How does a small helical protein hold on to a surface that is part oil and part charge? The target here, a J domain-containing protein from Pentapetalae, presents aromatic and aliphatic side chains among lysines, arginines and acidic residues. A binder has to cover the nonpolar groups without stranding the charged ones away from water.

Target sequence: MAEAESEALRLKAMAESKFKGSNNNAKSALKYAKRAHRLCPHLTGVSETVAALSVLAAPDWYRALGVEPFASSSVIRRQYKKLALLLHPDKNPHVASEEAFKLLDEALD

Starting binder, a minibinder of 73 residues: SDEEDEEIAEQIRRDIKEDKKILKRFRKNPGSLSESEEPEFARIEFRVVILEFYLEALENGGSLLEVLEEEDD

Structure prediction before any mutation:
């Protein structure tokens, strides 16, 4: 428990450091965040960090939302609600959350 | 202001209506979408979902966060 939490904290910090260097590093940062999540799924902020980096690293809107191609509008609504609530900057000011939330809104353009 | 919110809501309603027309056109032949059409269809479906949340927030006089925090059915 304590060893896994300590290592997960270190990996989360590495993900944050990689991301702050450039948004181009979202895929690299995601690798560290995913490992932190595997070691300690309930570590404060780790799920949010994985979600934010997953959105930023996604190659298309389907993967950004985590839905299958041609998912129904109800599935898309549920996934957007989940992600937007998780990433909303007023609620969860984690690394990359604000940028990921803004990226989701870019579909409005 | 309330007047500005009403103008924004009306624009959002128009945008949703136009996007739904586009989606209906894509859905007439659901097995025929090309690889280039699939990303545009996805973007428009996603946009409608986001716009519907923003419209709900404006119509209820609340924030988007409050709408997002509502329990699912």
């Amino acid at each position: 428990m304590a060893e896994a939490e300590s290592e997960a904290l270190r990996l989360k910090a590495m993900a944050e450091s990689k991301f702050k260097g450039s948004n181009n590093n979202a895929k690299s940062a995601l690798k560290y965040a995913k490992r932190a999540h595997r070691l300690c799924p309930h570590l404060t902020g780790v799920s949010e960090t994985v979600a934010a980096l997953s959105v930023l690293a996604a190659p298309d809107w389907y993967r950004a939302l985590g839905v299958e191609p041609f998912a129904s509008s109800s599935v898309i609504r549920r996934q957007y609600k989940k992600l937007a609530l998780l990433l909303h900057p007023d609620k969860n000011p984690h690394v990359a959350s604000e940028e990921a939330f803004k990226l989701l809104d870019e579909a409005l353009d | 202001s309330d007047e500005e919110d009403e103008e924004i809501a009306e624009q959002i309603r128009r945008d949703i209506k136009e996007d739904k027309k586009i989606l209906k056109r894509f859905r007439k032949n659901p097995g025929s979408l090309s690889e280039s059409e699939e990303p545009e269809f996805a973007r428009i479906e996603f946009r409608v979902v986001i716009l519907e949340f923003y419209l709900e927030a404006l119509e209820n006089g609340g924030s988007l966060l409050e709408v997002l925090e509502e329990e699912d059915d």

All structures and binding outcomes here are computed, and none has been tested by experiment.

At the start, the binder's second helix lies across the target's W61, Y62, L65, I76, Y80 and L108. Its third helix meets the target's K81, A84, L85, H88 and K91. Each step modifies the best design so far and is judged against it.

We begin with P to N at position 39, in the binder's second helix, and predicted binding gets far worse. P39 has no lasting contact with the target, and the variant cannot be placed reliably, so contacts offer no explanation. We keep the starting design.

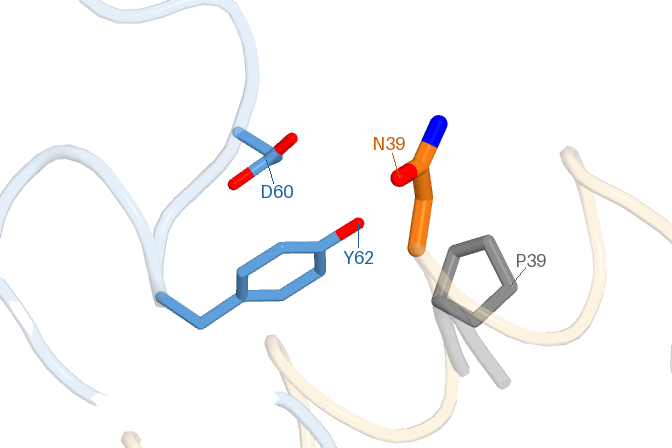
P to N at position 39 near the target's D60 and Y62, with the old side chain gray, the new one orange and target residues blue. Dashes in these pictures mark polar contacts in a single prediction; the text goes by what most predictions agree on, which may be fewer bonds.

The next step combines I to Q at position 50, L to V at position 51 and E to K at position 69. What happens to predicted binding is that it drops sharply, leaving no dependable bound structure. Originally, I50 touches the target's Y80 and L108, L51 touches that same leucine, and E69 forms a salt bridge with the target's K91. A polar amide in a greasy patch, a shorter side chain or a reversed charge could each do harm, and we cannot separate them. All are discarded.

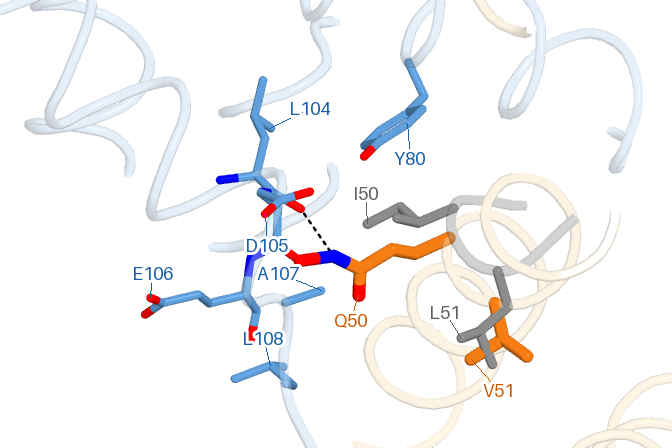
I to Q at position 50 and L to V at position 51, with the target's Y80 and L104 through L108.

Taken alone, L to E at position 68 is predicted to bind far less tightly. L68, in the third helix, rests against the target's K81, A84 and L85, whereas the variant finds no convincing placement. Despite the nearby lysine, this spot probably suits a hydrocarbon better than a carboxylate, which is costly to strip of water. Leucine stays.

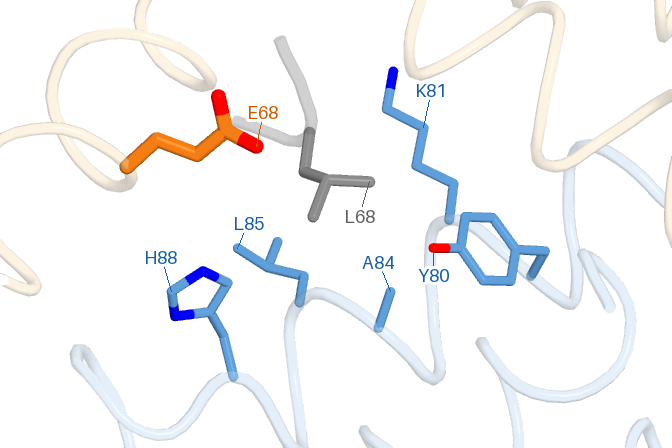
L to E at position 68, overlaid on the earlier design's pose, with the target's Y80, K81, A84, L85 and H88.

The binder carrying F to M at position 41 shows essentially no change in predicted affinity. F41, in the second helix, contacts the target's F70. Methionine does not sustain that contact, and the binder's E45 also leaves the target's I76. The aromatic pairing seems dispensable, but the swap is not adopted.

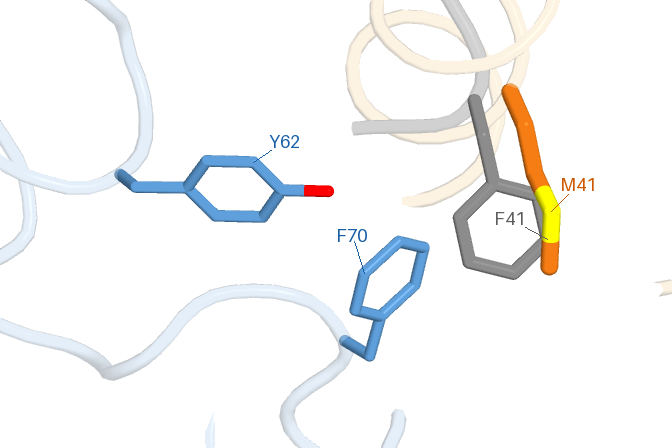
F to M at position 41, with the target's Y62 and F70.

With A to G at position 42, the variant is predicted to be the stronger binder. The alanine methyl sits against the target's Y62, while glycine only grazes W61 and Y62. Glycine usually destabilizes a helix, but losing the methyl may let this one settle closer to the target. This becomes the best design so far.

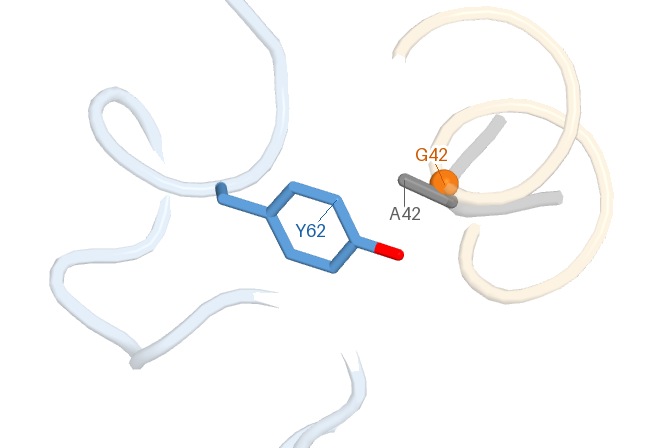
A to G at position 42, beside the target's Y62.

If we make F to Y at position 46, L to M at position 51 and L to Q at position 68, binding is expected to be far poorer. No trustworthy complex emerges. F46 occupies a hydrophobic patch formed by the target's W61, L65, Y80, L104 and A107, where a hydroxyl might lack a partner. L51 covers the target's L108, and L68 its Y80, K81, A84 and L85. Another polar residue at 68 echoes the glutamate result, though no single swap can be blamed. None is kept.

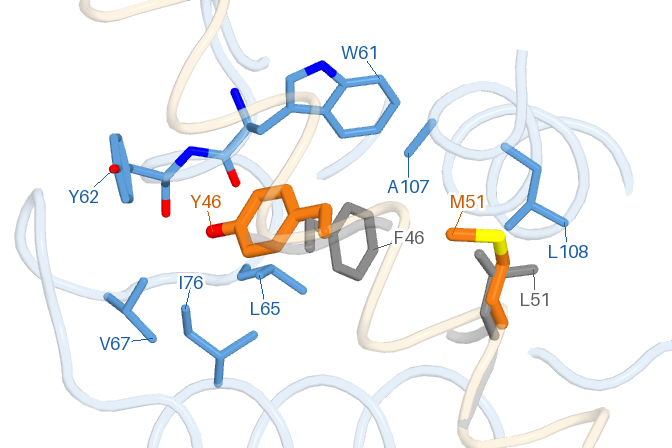
F to Y at position 46 and L to M at position 51, overlaid on the earlier design's pose, with target residues including W61, L65 and L108.

Now, when it comes to P to R at position 30, F to A at position 41 and F to L at position 46, predicted binding gets better. In a binder loop, R30 reaches the target's F70, which proline did not steadily touch. A41 still meets that ring. L46 retains the target's W61, L65, Y80 and A107 but lets go of L104, and the binder's R43 gains a hydrogen bond to the backbone of the target's D109. Smaller side chains may seat the helix better, but the credit belongs to the set, which we carry forward.

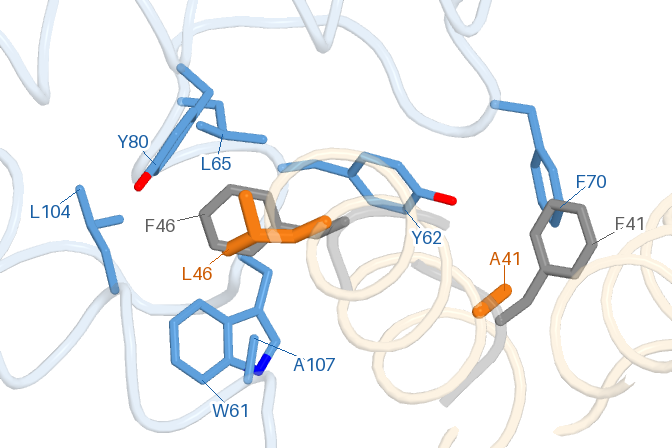
F to L at position 46 and F to A at position 41, with target residues including W61, L65, F70 and Y80.

We return to P to N at position 39, and this time predicted binding goes up. Proline by now brushes the target's W61. Asparagine lies against the target's D60 and hydrogen-bonds to the backbone of W61. The same swap was very damaging in the starting design, so the intervening changes presumably position it to reach a partner. A swap's value depends on its surroundings, and N39 joins the best design so far.

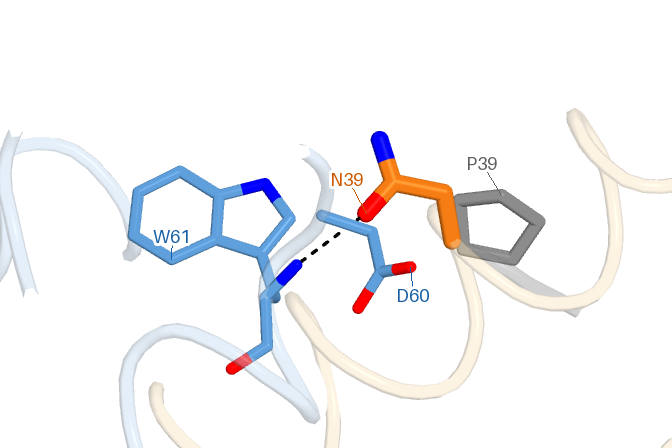
P to N at position 39, with the target's D60 and W61.

The variant with E to Q at position 70 is predicted to bind about as tightly. In the binder's final loop, either residue makes a backbone hydrogen bond with the target's K81, which would explain why the charge matters little. E70 remains.

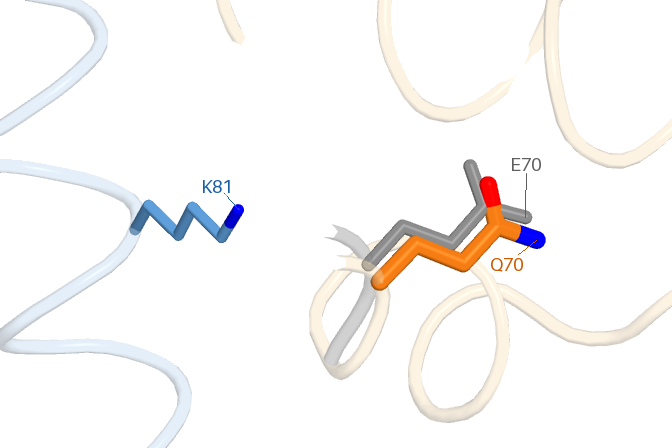
E to Q at position 70, beside the target's K81.

With R to F at position 30, the binder shows no real change in computed affinity. Phenylalanine leans on the target's F70 as arginine does, while the binder's E38 loses touch with the target's Y62. A ring apparently offers no net advantage, so arginine stays.

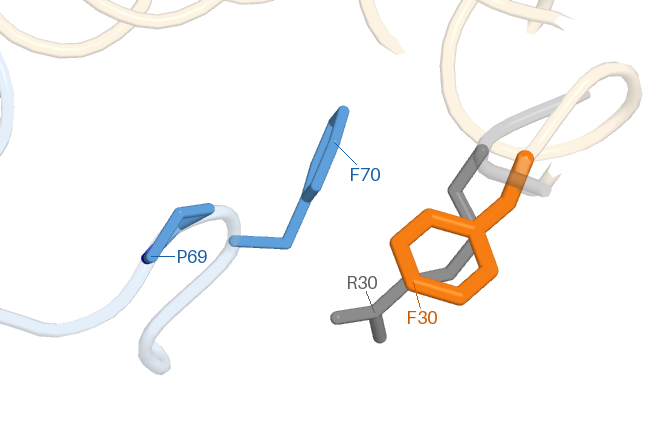
R to F at position 30, with the target's P69 and F70.

R to Y at position 30 is likewise predicted to give an equally good binder. Tyrosine also contacts the target's F70, suggesting that several large side chains can cover this ring. We again keep R30.

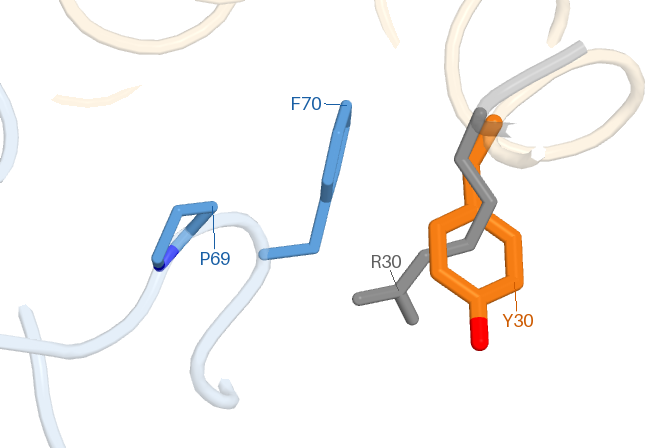
R to Y at position 30, with the target's P69 and F70.

If E to W at position 71 is made, binding is expected to be comparable. The loop glutamate hardly reaches the target's K81, whereas tryptophan lies against R77 and K81 and makes a backbone hydrogen bond with the latter. However, the binder's F53 loses its contact with that lysine, and D72 its salt bridge. Gains and losses seem to cancel, and the swap is dropped.

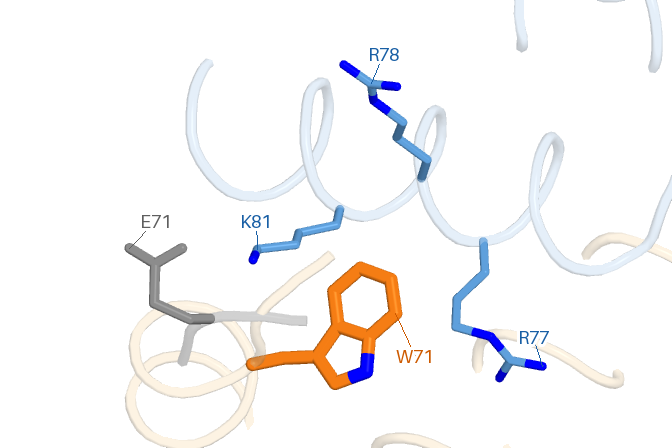
E to W at position 71, with the target's R77, R78 and K81.

When it comes to R to F at position 47, predicted binding gets much worse. R47, in the second helix, runs along the target's A107 and L108 and hydrogen-bonds to the backbone of D109. The variant has no credible docked arrangement. Arginine supplies both a flexible hydrocarbon stem and a polar tip, which a rigid ring probably cannot replace. We retain it.

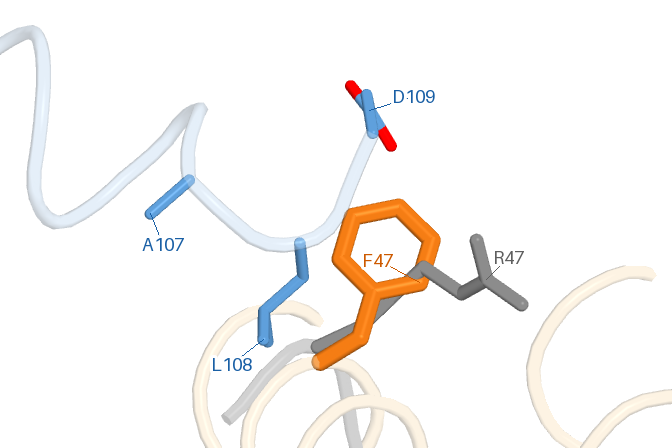
R to F at position 47, with the target's A107, L108 and D109.

With F to V at position 26, in the first helix, predicted binding stays put. Both residues touch the target's F70, and the binder's E38 now does too. Meanwhile, the binder's E45, R47 and E56 lose their links to the target's Y62, D109 and R77, respectively. The contacts do not explain why this costs so little. F26 is kept.

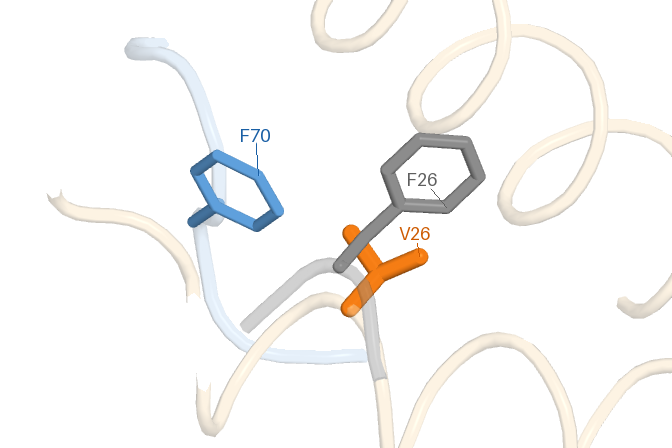
F to V at position 26, beside the target's F70.

Taken alone, L to M at binder position 65 is expected to bind about as tightly. Both flexible, nonpolar side chains rest against the target's H88 and K91, so they appear interchangeable, although the binder's Y54 slips off the target's L108. Leucine remains.

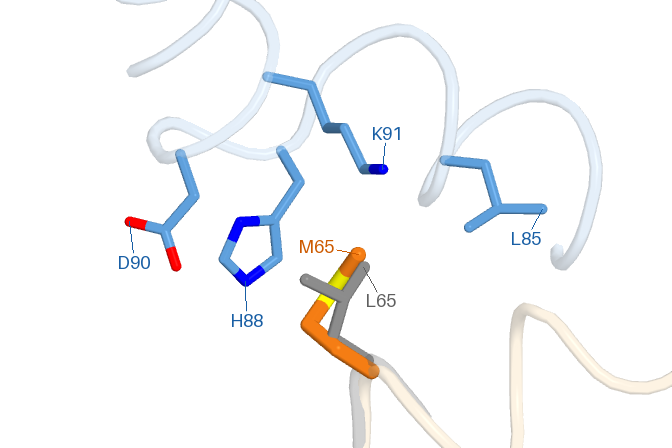
L to M at position 65, with the target's L85, H88, D90 and K91.

The binder carrying F to D at position 53 shows a loss of predicted affinity. F53, in the second helix, spans the target's R77, Y80 and K81, which aspartate only skims. The binder's L68 picks up the target's Y80, but its R47, V49 and E56 lose their links to D109, I76 and R77. An acid looks attractive between basic residues, yet covering their hydrocarbon stems and the tyrosine ring seems to matter more. We keep F53.

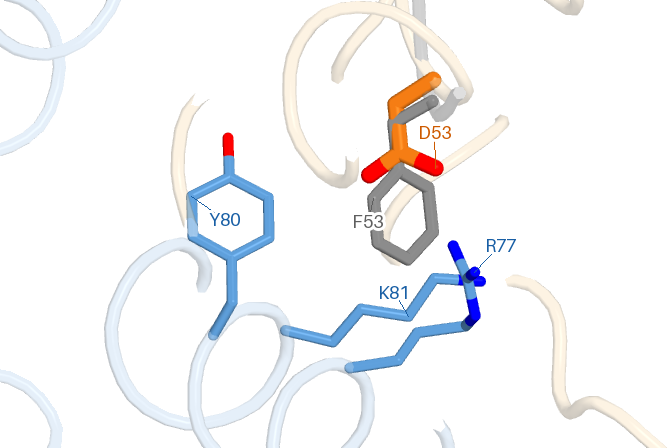
F to D at position 53, with the target's R77, Y80 and K81.

With N to T at position 39, the variant is predicted to be the weaker binder. Threonine makes only glancing contact with the target's D60 and W61, losing asparagine's hydrogen bond, and the binder's R47 loses its bond to the target's D109. The shorter, branched side chain probably cannot reach as the amide does in this setting. N39 stays.

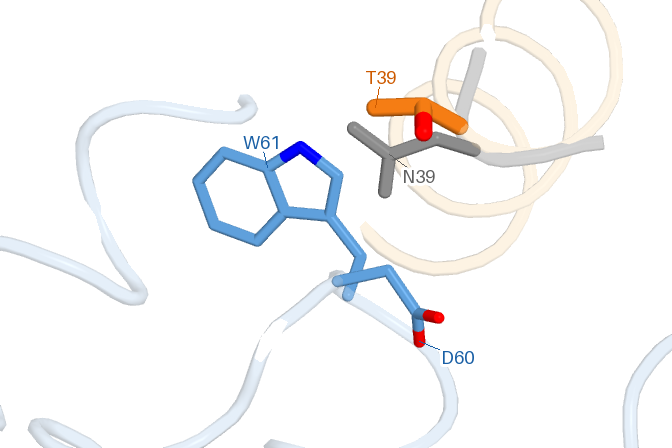
N to T at position 39, with the target's D60 and W61.

If E to M at position 45 is made, binding is expected to be better. Glutamate, in the second helix, sits against the target's Y62 and I76, while methionine contacts F70 and I76. The binder's E38 and G42 gain backbone hydrogen bonds with the target's Y62, and E38 shifts its packing from that residue to F70. The binder's L46 gives up a contact with the target's L104. Removing a charge from these nonpolar surroundings plausibly permits a snugger fit, and M45 enters the best design so far.

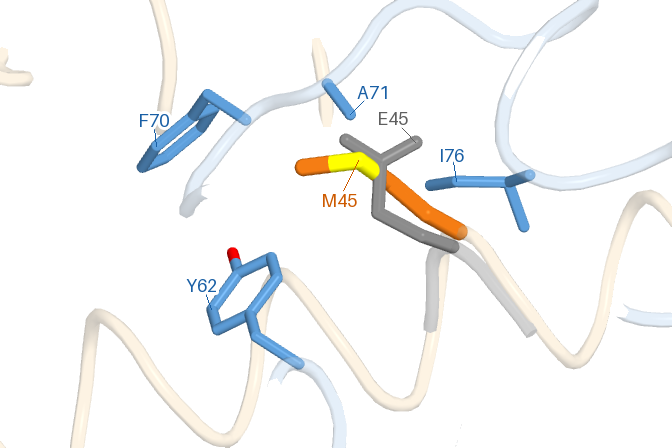
E to M at position 45, with the target's Y62, F70, A71 and I76.

When it comes to E to D at position 70, predicted binding stays where it was. The backbone hydrogen bond with the target's K81 survives, as it does with glutamine, so the side chain again appears unimportant. E70 is retained.

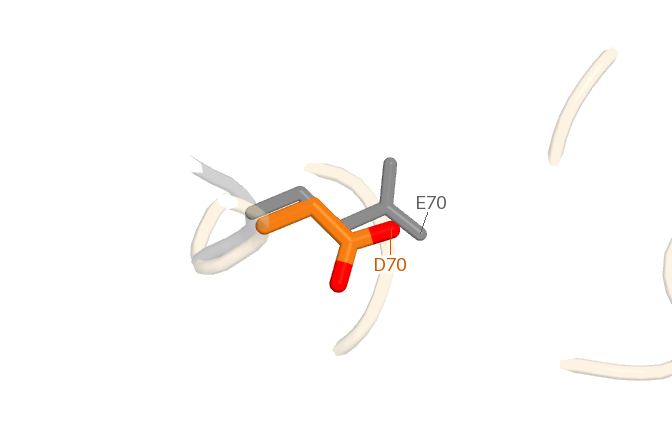
E to D at position 70, with no target residue near enough to be drawn.

The best design overall therefore carries R30, N39, A41, G42, M45 and L46. Its predicted binding is far better than that of the start, and its interface is modelled with confidence.

Final binder: SDEEDEEIAEQIRRDIKEDKKILKRFRKNRGSLSESEENEAGRIMLRVVILEFYLEALENGGSLLEVLEEEDD

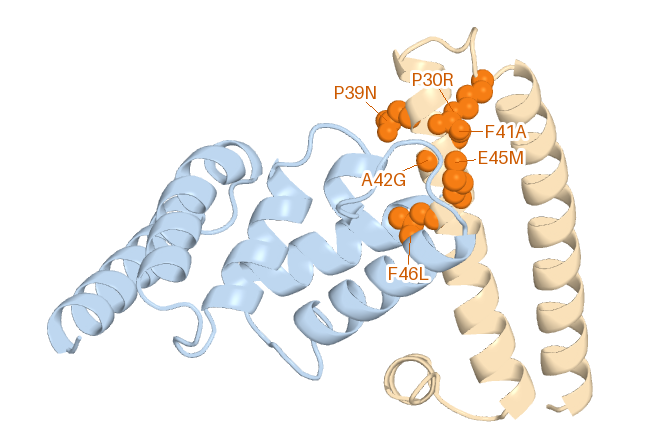
The final complex, with the target pale blue, the binder pale orange and side chains that differ from the start as orange spheres.

For this target, the predictions favor a largely nonpolar face on the binder's second helix. M45, L46, V49, I50 and L51 together cover the target's W61, L65, F70, I76, Y80 and L108. Binder position 53 suits a broad hydrophobic side chain over the target's R77, Y80 and K81, and position 68 suits leucine against its A84 and L85. Near the target's Y62 and F70, glycine is favored at binder position 42, and alanine suffices at 41.

Around this core, the models favor polar groups that reach the target's backbone: arginine at 47 and, once the neighboring swaps are in place, asparagine at 39. The binder's E56, E69 and D72 form salt bridges with the target's R77, K91 and K81, though their individual worth is not isolated. Binder positions 26, 30, 65, 70 and 71 tolerate the alternatives tried. The predictions argue against acids at 53 or 68, phenylalanine at 47 and threonine at 39, and against assuming that a swap behaves alike in every design.